User: The target is a bacterial RES domain-containing protein.

Target sequence: MRIWRISNYADLRGSGGIRAGGRWHSRGSPIVYCAENPGTALLEVLVHLEIDDPEDVPDSYQLLSIDLPDAVTRQELDRALLPDDWRGRSELTRSLGDTWLKNMSSAVLFVPSAIVPYTVNALINPLHSDSTRLRILAVDRYPFDERLFKGYGGTKP

Starting minibinder sequence: QRRKMTEEEVLEEAKEQVRERFPWLADEEALTPDQSISFWKLVEFAEGRIAREQGMTLNELFNQ

Expert: All structures and binding effects here are a model's predictions, presumably sensible but not measured.

User: What do E29D and R52L do to the binder? Its loop residue E29 has no steady target contact, while R52, on helix 2, forms a salt bridge with target D59 and lies near target R141.

Expert: The pair is predicted to be harmless but no improvement, so the starting sequence remains the working design. Neither new residue holds a contact. Losing the salt bridge may be offset by removing a positive charge beside target R141.

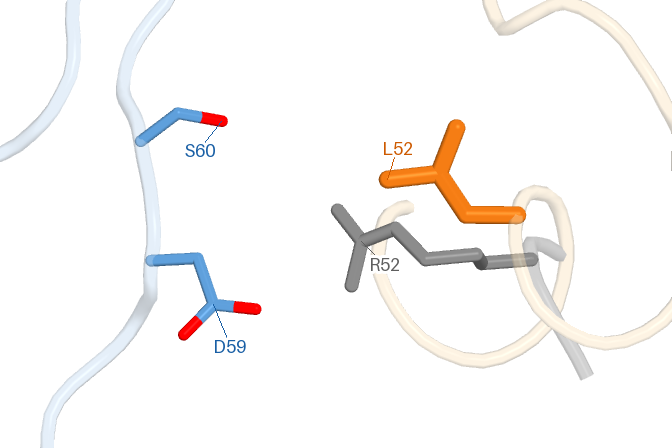
Binder R52L is shown with target D59 and S60, with the old side chain in gray, the new in orange and target residues in blue. Only one of the repeated predictions is pictured each time, with dashes for its possible hydrogen bonds; only those that persist from model to model count as bonds in the text.

User: How about S38E with N63V? Binder S38, on helix 2, rests against target H48 and hydrogen-bonds to its backbone and to target E50. Binder N63, on helix 3, grazes target A10.

Expert: These are predicted to be harmful and are dropped. The model cannot place the binder reliably. A glutamate might repel target E50, but the two mutations cannot be separated.

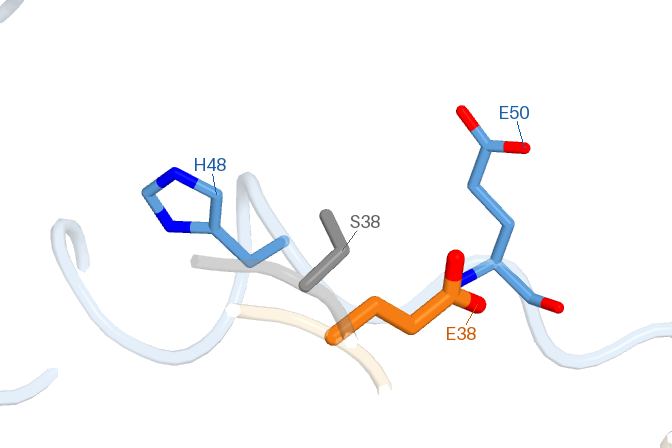
Binder S38E is shown with target H48 and E50.

User: And F22L with D34E? The binder's loop residue F22 brushes target L49, E50 and D56, and D34, on helix 2, makes a salt bridge with target R23.

Expert: The prediction is that they are harmful, so neither stays. No dependable pose emerges, leaving no contacts to explain why such conservative changes hurt.

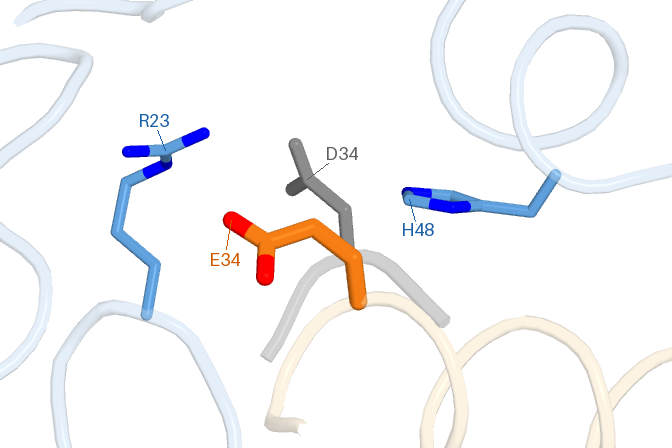
Binder D34E is shown with target R23 and H48.

User: What about S36D and I37M on helix 2? Binder S36 skims target A20 and G21, and I37 lies against target H48.

Expert: Their predicted effect is neutral, and the working design stands. Binder D36 remains marginal, while M37 reaches target G22 as well as H48. Methionine seems to supply much the same nonpolar surface as isoleucine.

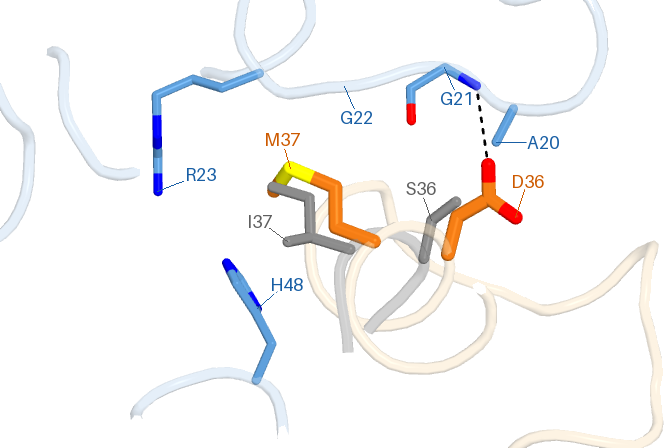
Binder I37M and S36D are shown with target A20, G21, G22, R23 and H48.

User: Binder E47, on helix 2, hydrogen-bonds to target Y9. What does E47D do?

Expert: It is predicted to be harmful and is discarded. The binder's placement becomes uncertain. Aspartate keeps the charge but is one carbon shorter, so reach to target Y9 probably matters.

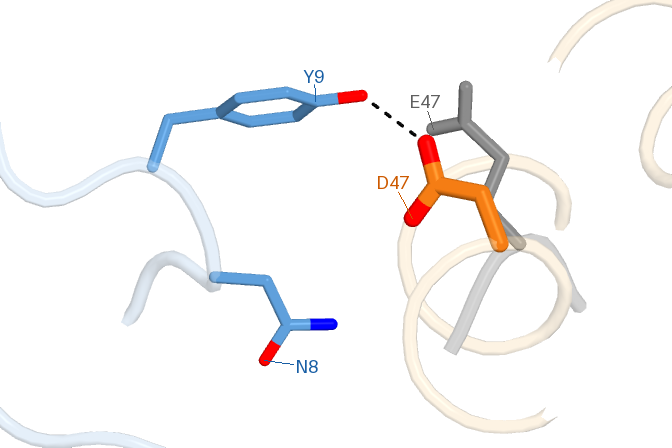
Binder E47D is shown with target N8 and Y9.

User: What about S36N, where the binder's serine only just meets target A20 and G21?

Expert: This one is predicted to be harmless, with no gain to keep. Asparagine grazes the same residues, as aspartate does, which suggests a tolerant edge position.

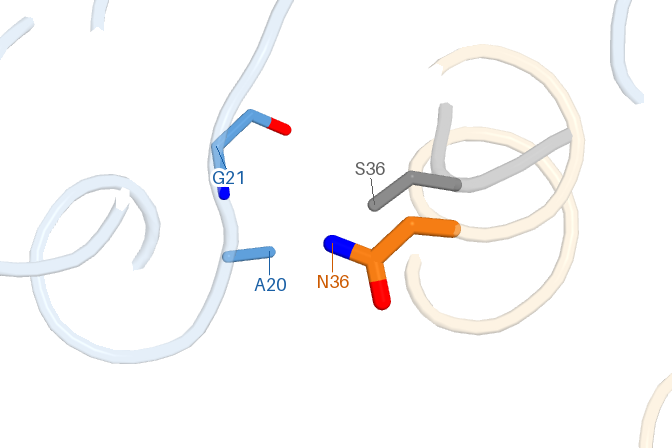
Binder S36N is shown with target A20 and G21.

User: And S38K, replacing the binder serine that bonds to target H48 and E50?

Expert: The change is predicted to be neutral and is not adopted. Binder K38 leans on target L49 and hydrogen-bonds to its backbone. Elsewhere, binder L58 meets target R141, and binder W24 loses its bond to target E50. The gains and losses may cancel.

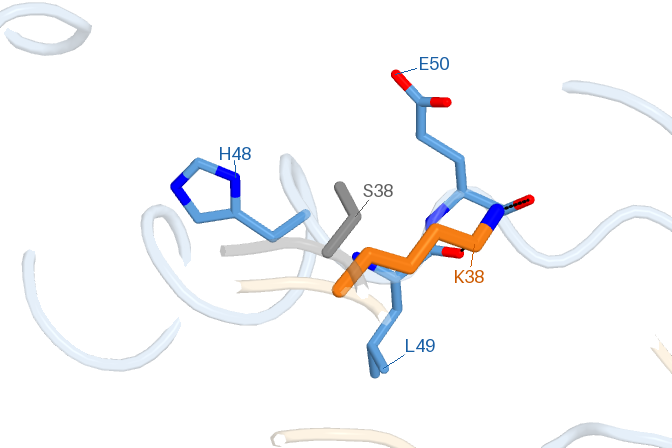
Binder S38K is shown with target H48, L49 and E50.

User: What about P33W with E44T, both on helix 2? Binder P33 sits against target S90 and R94. Binder E44 hydrogen-bonds to target S7 and the N8 backbone, and rests on target N8 and Y9.

Expert: Together they are predicted to be very harmful, and both are dropped. There is no trustworthy pose. Threonine may be too short for the glutamate's network, or tryptophan too bulky for the proline's place.

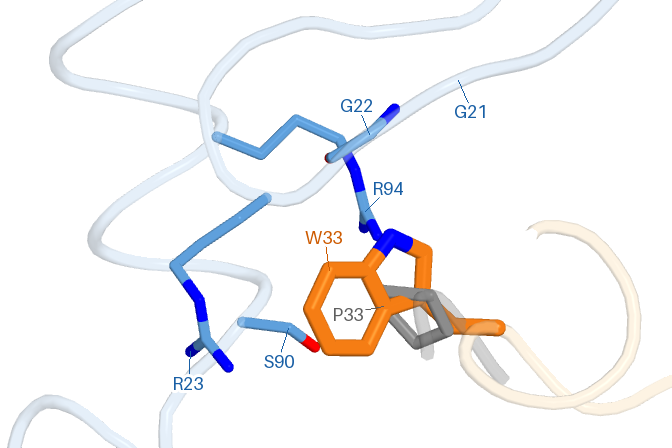
Binder P33W is shown with target G21, G22, R23, S90 and R94.

User: How do E7Y and W24R fare? Binder E7, on helix 1, has no lasting contact, and loop residue W24 hydrogen-bonds to target E50.

Expert: They are predicted to be very helpful, and both enter the working design. Binder Y7 lies against target Y9 and hydrogen-bonds to it and to target R19, while binder R24 forms a salt bridge with target E50. Binder E47, R52 and L58 also gain contacts with target R19, R141 and Y9, respectively, though binder K41 and E44 each lose one. A new aromatic contact and a matched charge could both contribute.

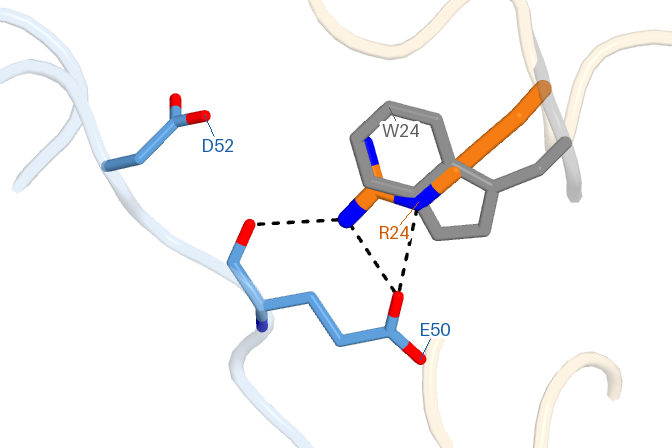
Binder W24R is shown with target E50 and D52.

User: What happens with Y7L, given that binder Y7 engages target Y9 and R19?

Expert: A very harmful effect is predicted, so tyrosine stays. Leucine scarcely reaches target Y9. Binder E47 also loses its salt bridge to target R19, and binder N59 loses contacts with target Y9 and D11. The tyrosine's ring and hydroxyl appear to organize this patch in a way an aliphatic side chain cannot.

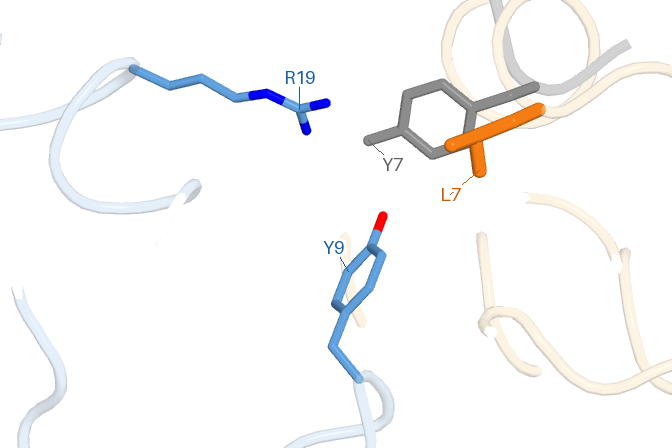
Binder Y7L is shown with target Y9 and R19.

User: And R52Q? Binder R52 now lies against target R141, despite their like charges.

Expert: It is predicted to be harmful and is left out. Glutamine makes no steady contact, and binder N59 slips from target Y9 and A10, although binder K41 and E44 recover their earlier contacts. Arginines can stack, which may steady this arrangement. That stacking is absent from the starting design, perhaps explaining why leucine is tolerated there.

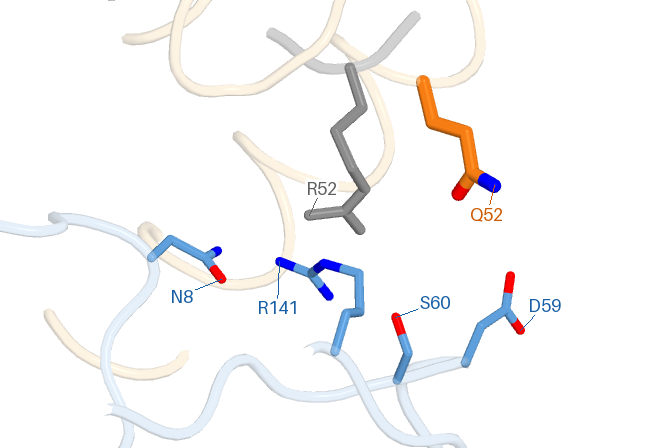
Binder R52Q is shown with target N8, D59, S60 and R141.

User: Binder N63 now hydrogen-bonds to target R13. What does N63D do?

Expert: This mutation is predicted to be helpful and joins the working design. The hydrogen bond becomes a salt bridge. Aspartate has nearly the shape of asparagine, so the gain likely comes from putting negative charge beside the arginine.

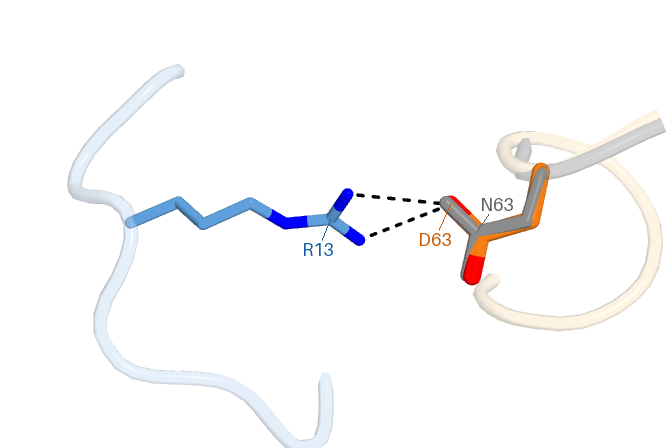
Binder N63D is shown with target R13.

User: How about L42H with L58R? Binder L42, on helix 2, contacts target L49, and L58, on helix 3, rests on target N8 and Y9.

Expert: The combination is predicted to be very harmful and is dropped. Binder H42 still touches target L49 and bonds to its backbone. Binder R58 hydrogen-bonds to target N8 and presses against the like-charged target R141, which binder R52 no longer rests on. Binder R24 and S38 each lose a hydrogen bond to target E50. The new polar contacts seemingly fail to replace the leucines' fit, though either mutation could be responsible.

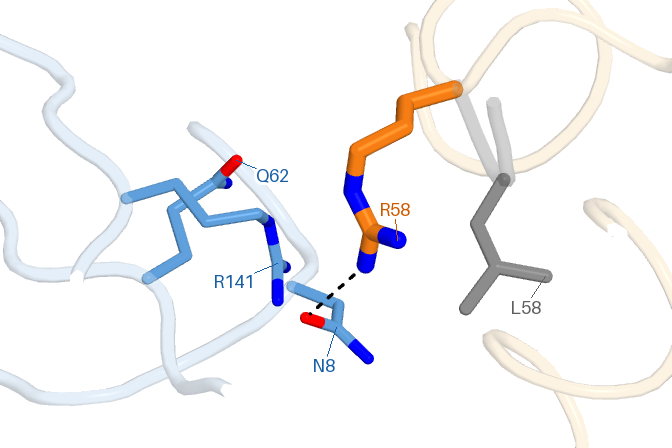
Binder L58R is shown with target N8, Q62 and R141, with the old binder laid onto the new pose.

User: What about S38D with L58Y? Binder S38 bonds to target E50 and the H48 backbone, and L58 sits on target N8 and Y9.

Expert: They are predicted to be very harmful, so the working design is unchanged. Binder D38 bonds to target H48 but brings negative charge near target E50. Binder Y58 contacts target N8 and R141, while binder R52 leaves R141 and binder N59 loses contacts with target Y9 and A10. Charge repulsion and crowding are both plausible causes.

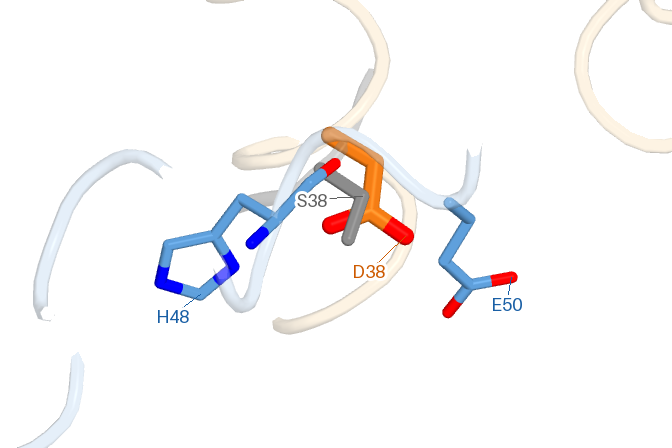
Binder S38D is shown with target H48 and E50.

User: And P33E with Q54M? Binder P33 now only brushes target S90 and R94, and Q54, on helix 2, has no steady contact.

Expert: The predicted result is neutral, and neither is kept. Binder E33 forms a salt bridge with target R94, and M54 makes no lasting contact. Binder R21 loses its bridge to target D53, possibly cancelling the gain.

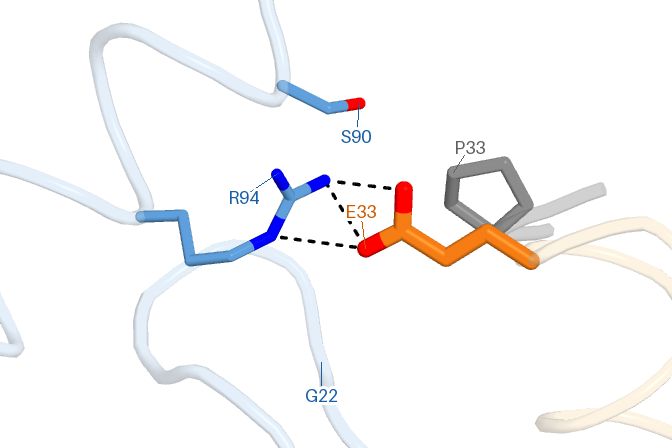
Binder P33E is shown with target G22, S90 and R94.

User: What do R21K and L58F do? Binder R21, on helix 1, forms salt bridges with target D53 and D56, and L58 touches target N8 and Y9.

Expert: These are predicted to be harmful and are not carried forward. Binder K21 bridges only to target D56. Binder F58 keeps the leucine's partners, but binder N59 and F62 lose their hold on target Y9 and R13, respectively. Lysine may be less able to span two acids, or the ring may displace helix 3.

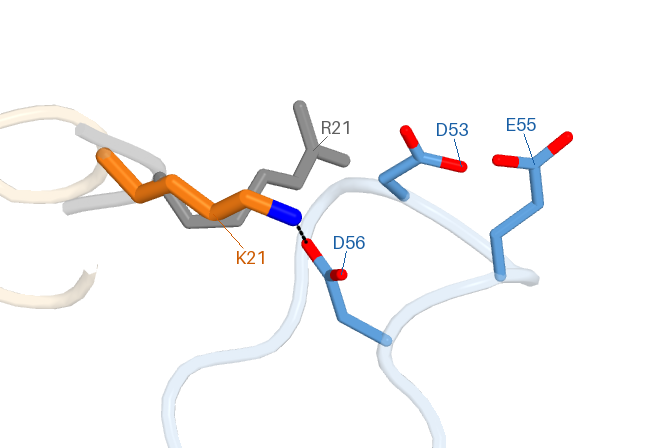
Binder R21K is shown with target D53, E55 and D56.

User: How about R52N with F62M? Binder R52 pairs with target D59 and lies against target R141. Binder F62, on helix 3, rests on target R13.

Expert: The pair is predicted to be very harmful and is discarded. Binder N52 hardly reaches target R141, and M62 shifts to target Y9. Binder N59 loses target Y9 and D11, and binder I37 loses target G22. Since R52Q hurts on its own, removing the arginine is a likely contributor.

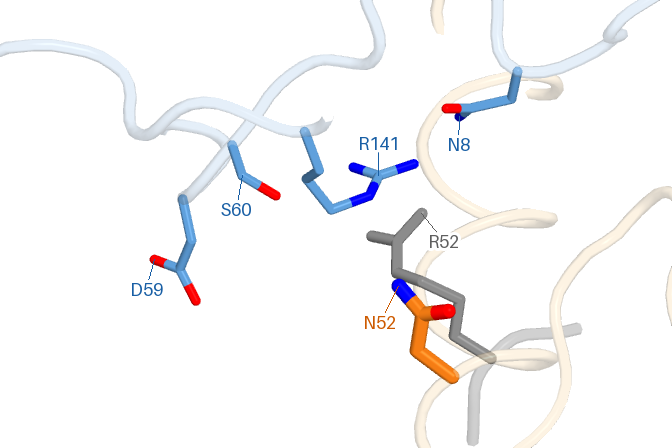
Binder R52N is shown with target N8, D59, S60 and R141.

User: And R24Q with F62M? Binder R24 holds target E50 through a salt bridge and a backbone hydrogen bond, and F62 lies on target R13.

Expert: This pairing is predicted to be harmless, without improving the working design. Binder Q24 has no steady contact, and M62 again moves to target Y9. The links from binder S38 to target E50 and binder D63 to target R13 also vanish, and the contacts do not explain why this costs so little. The result points to R52N as the main problem in the previous design, and hints that E7Y matters more than W24R.

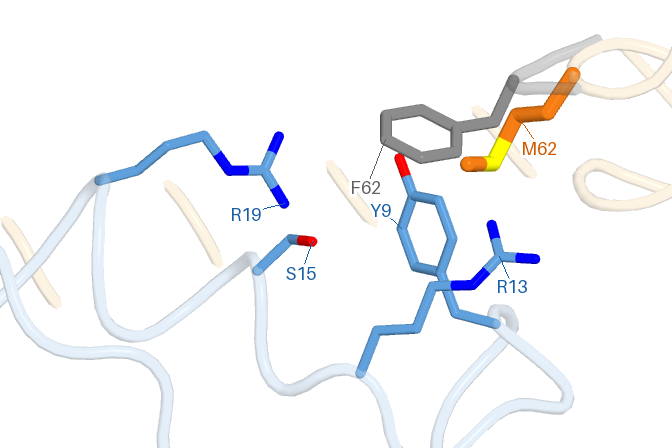
Binder F62M is shown with target Y9, R13, S15 and R19.

User: Which design is best overall?

Expert: It is the working design carrying E7Y, W24R and N63D, predicted to bind far better than the start, with a confidently modelled interface.

Final sequence: QRRKMTYEEVLEEAKEQVRERFPRLADEEALTPDQSISFWKLVEFAEGRIAREQGMTLNELFDQ

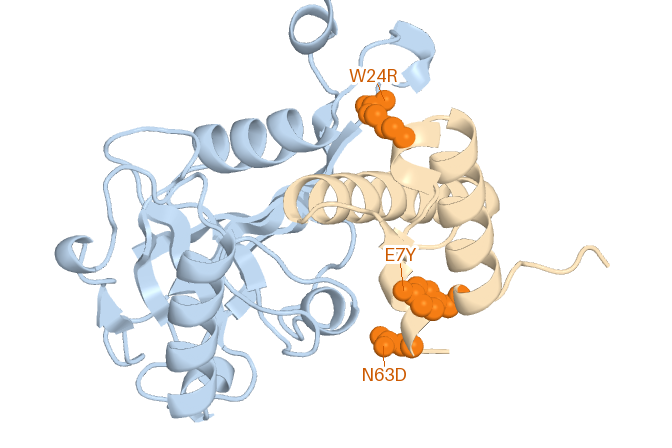
The final complex is shown with the target in pale blue, the binder in pale orange and side chains that differ from the start as orange spheres.

User: What does this target want from a binder?

Expert: The predictions favor a well-covered patch around target Y9. Single mutations support tyrosine at binder position 7, offering a ring and hydrogen bonds to target Y9 and R19, and a full-length glutamate at 47. They also favor arginine at binder 52, beside target D59 and R141, and aspartate at 63, facing target R13.

In the modelled core, binder F45 contacts target V45, L49, P58, Y61 and F144, binder W40 covers target R19 and A20, and binder E44 bonds to target S7 and N8. F45 and W40 are never varied, so their importance is inferred from contacts. Binder R21 and R24 complement the target's acidic D53, D56 and E50, though R24 appears replaceable, and binder positions 36 and 37 tolerate some variety.

The predictions argue against leucine at binder 7, aspartate at 47 and shorter, neutral polar residues at 52. With less certainty, because these come from paired mutations, they favor keeping binder E44 and L42, avoiding acids at binder 38 near target E50, and avoiding anything bulkier than leucine at binder 58.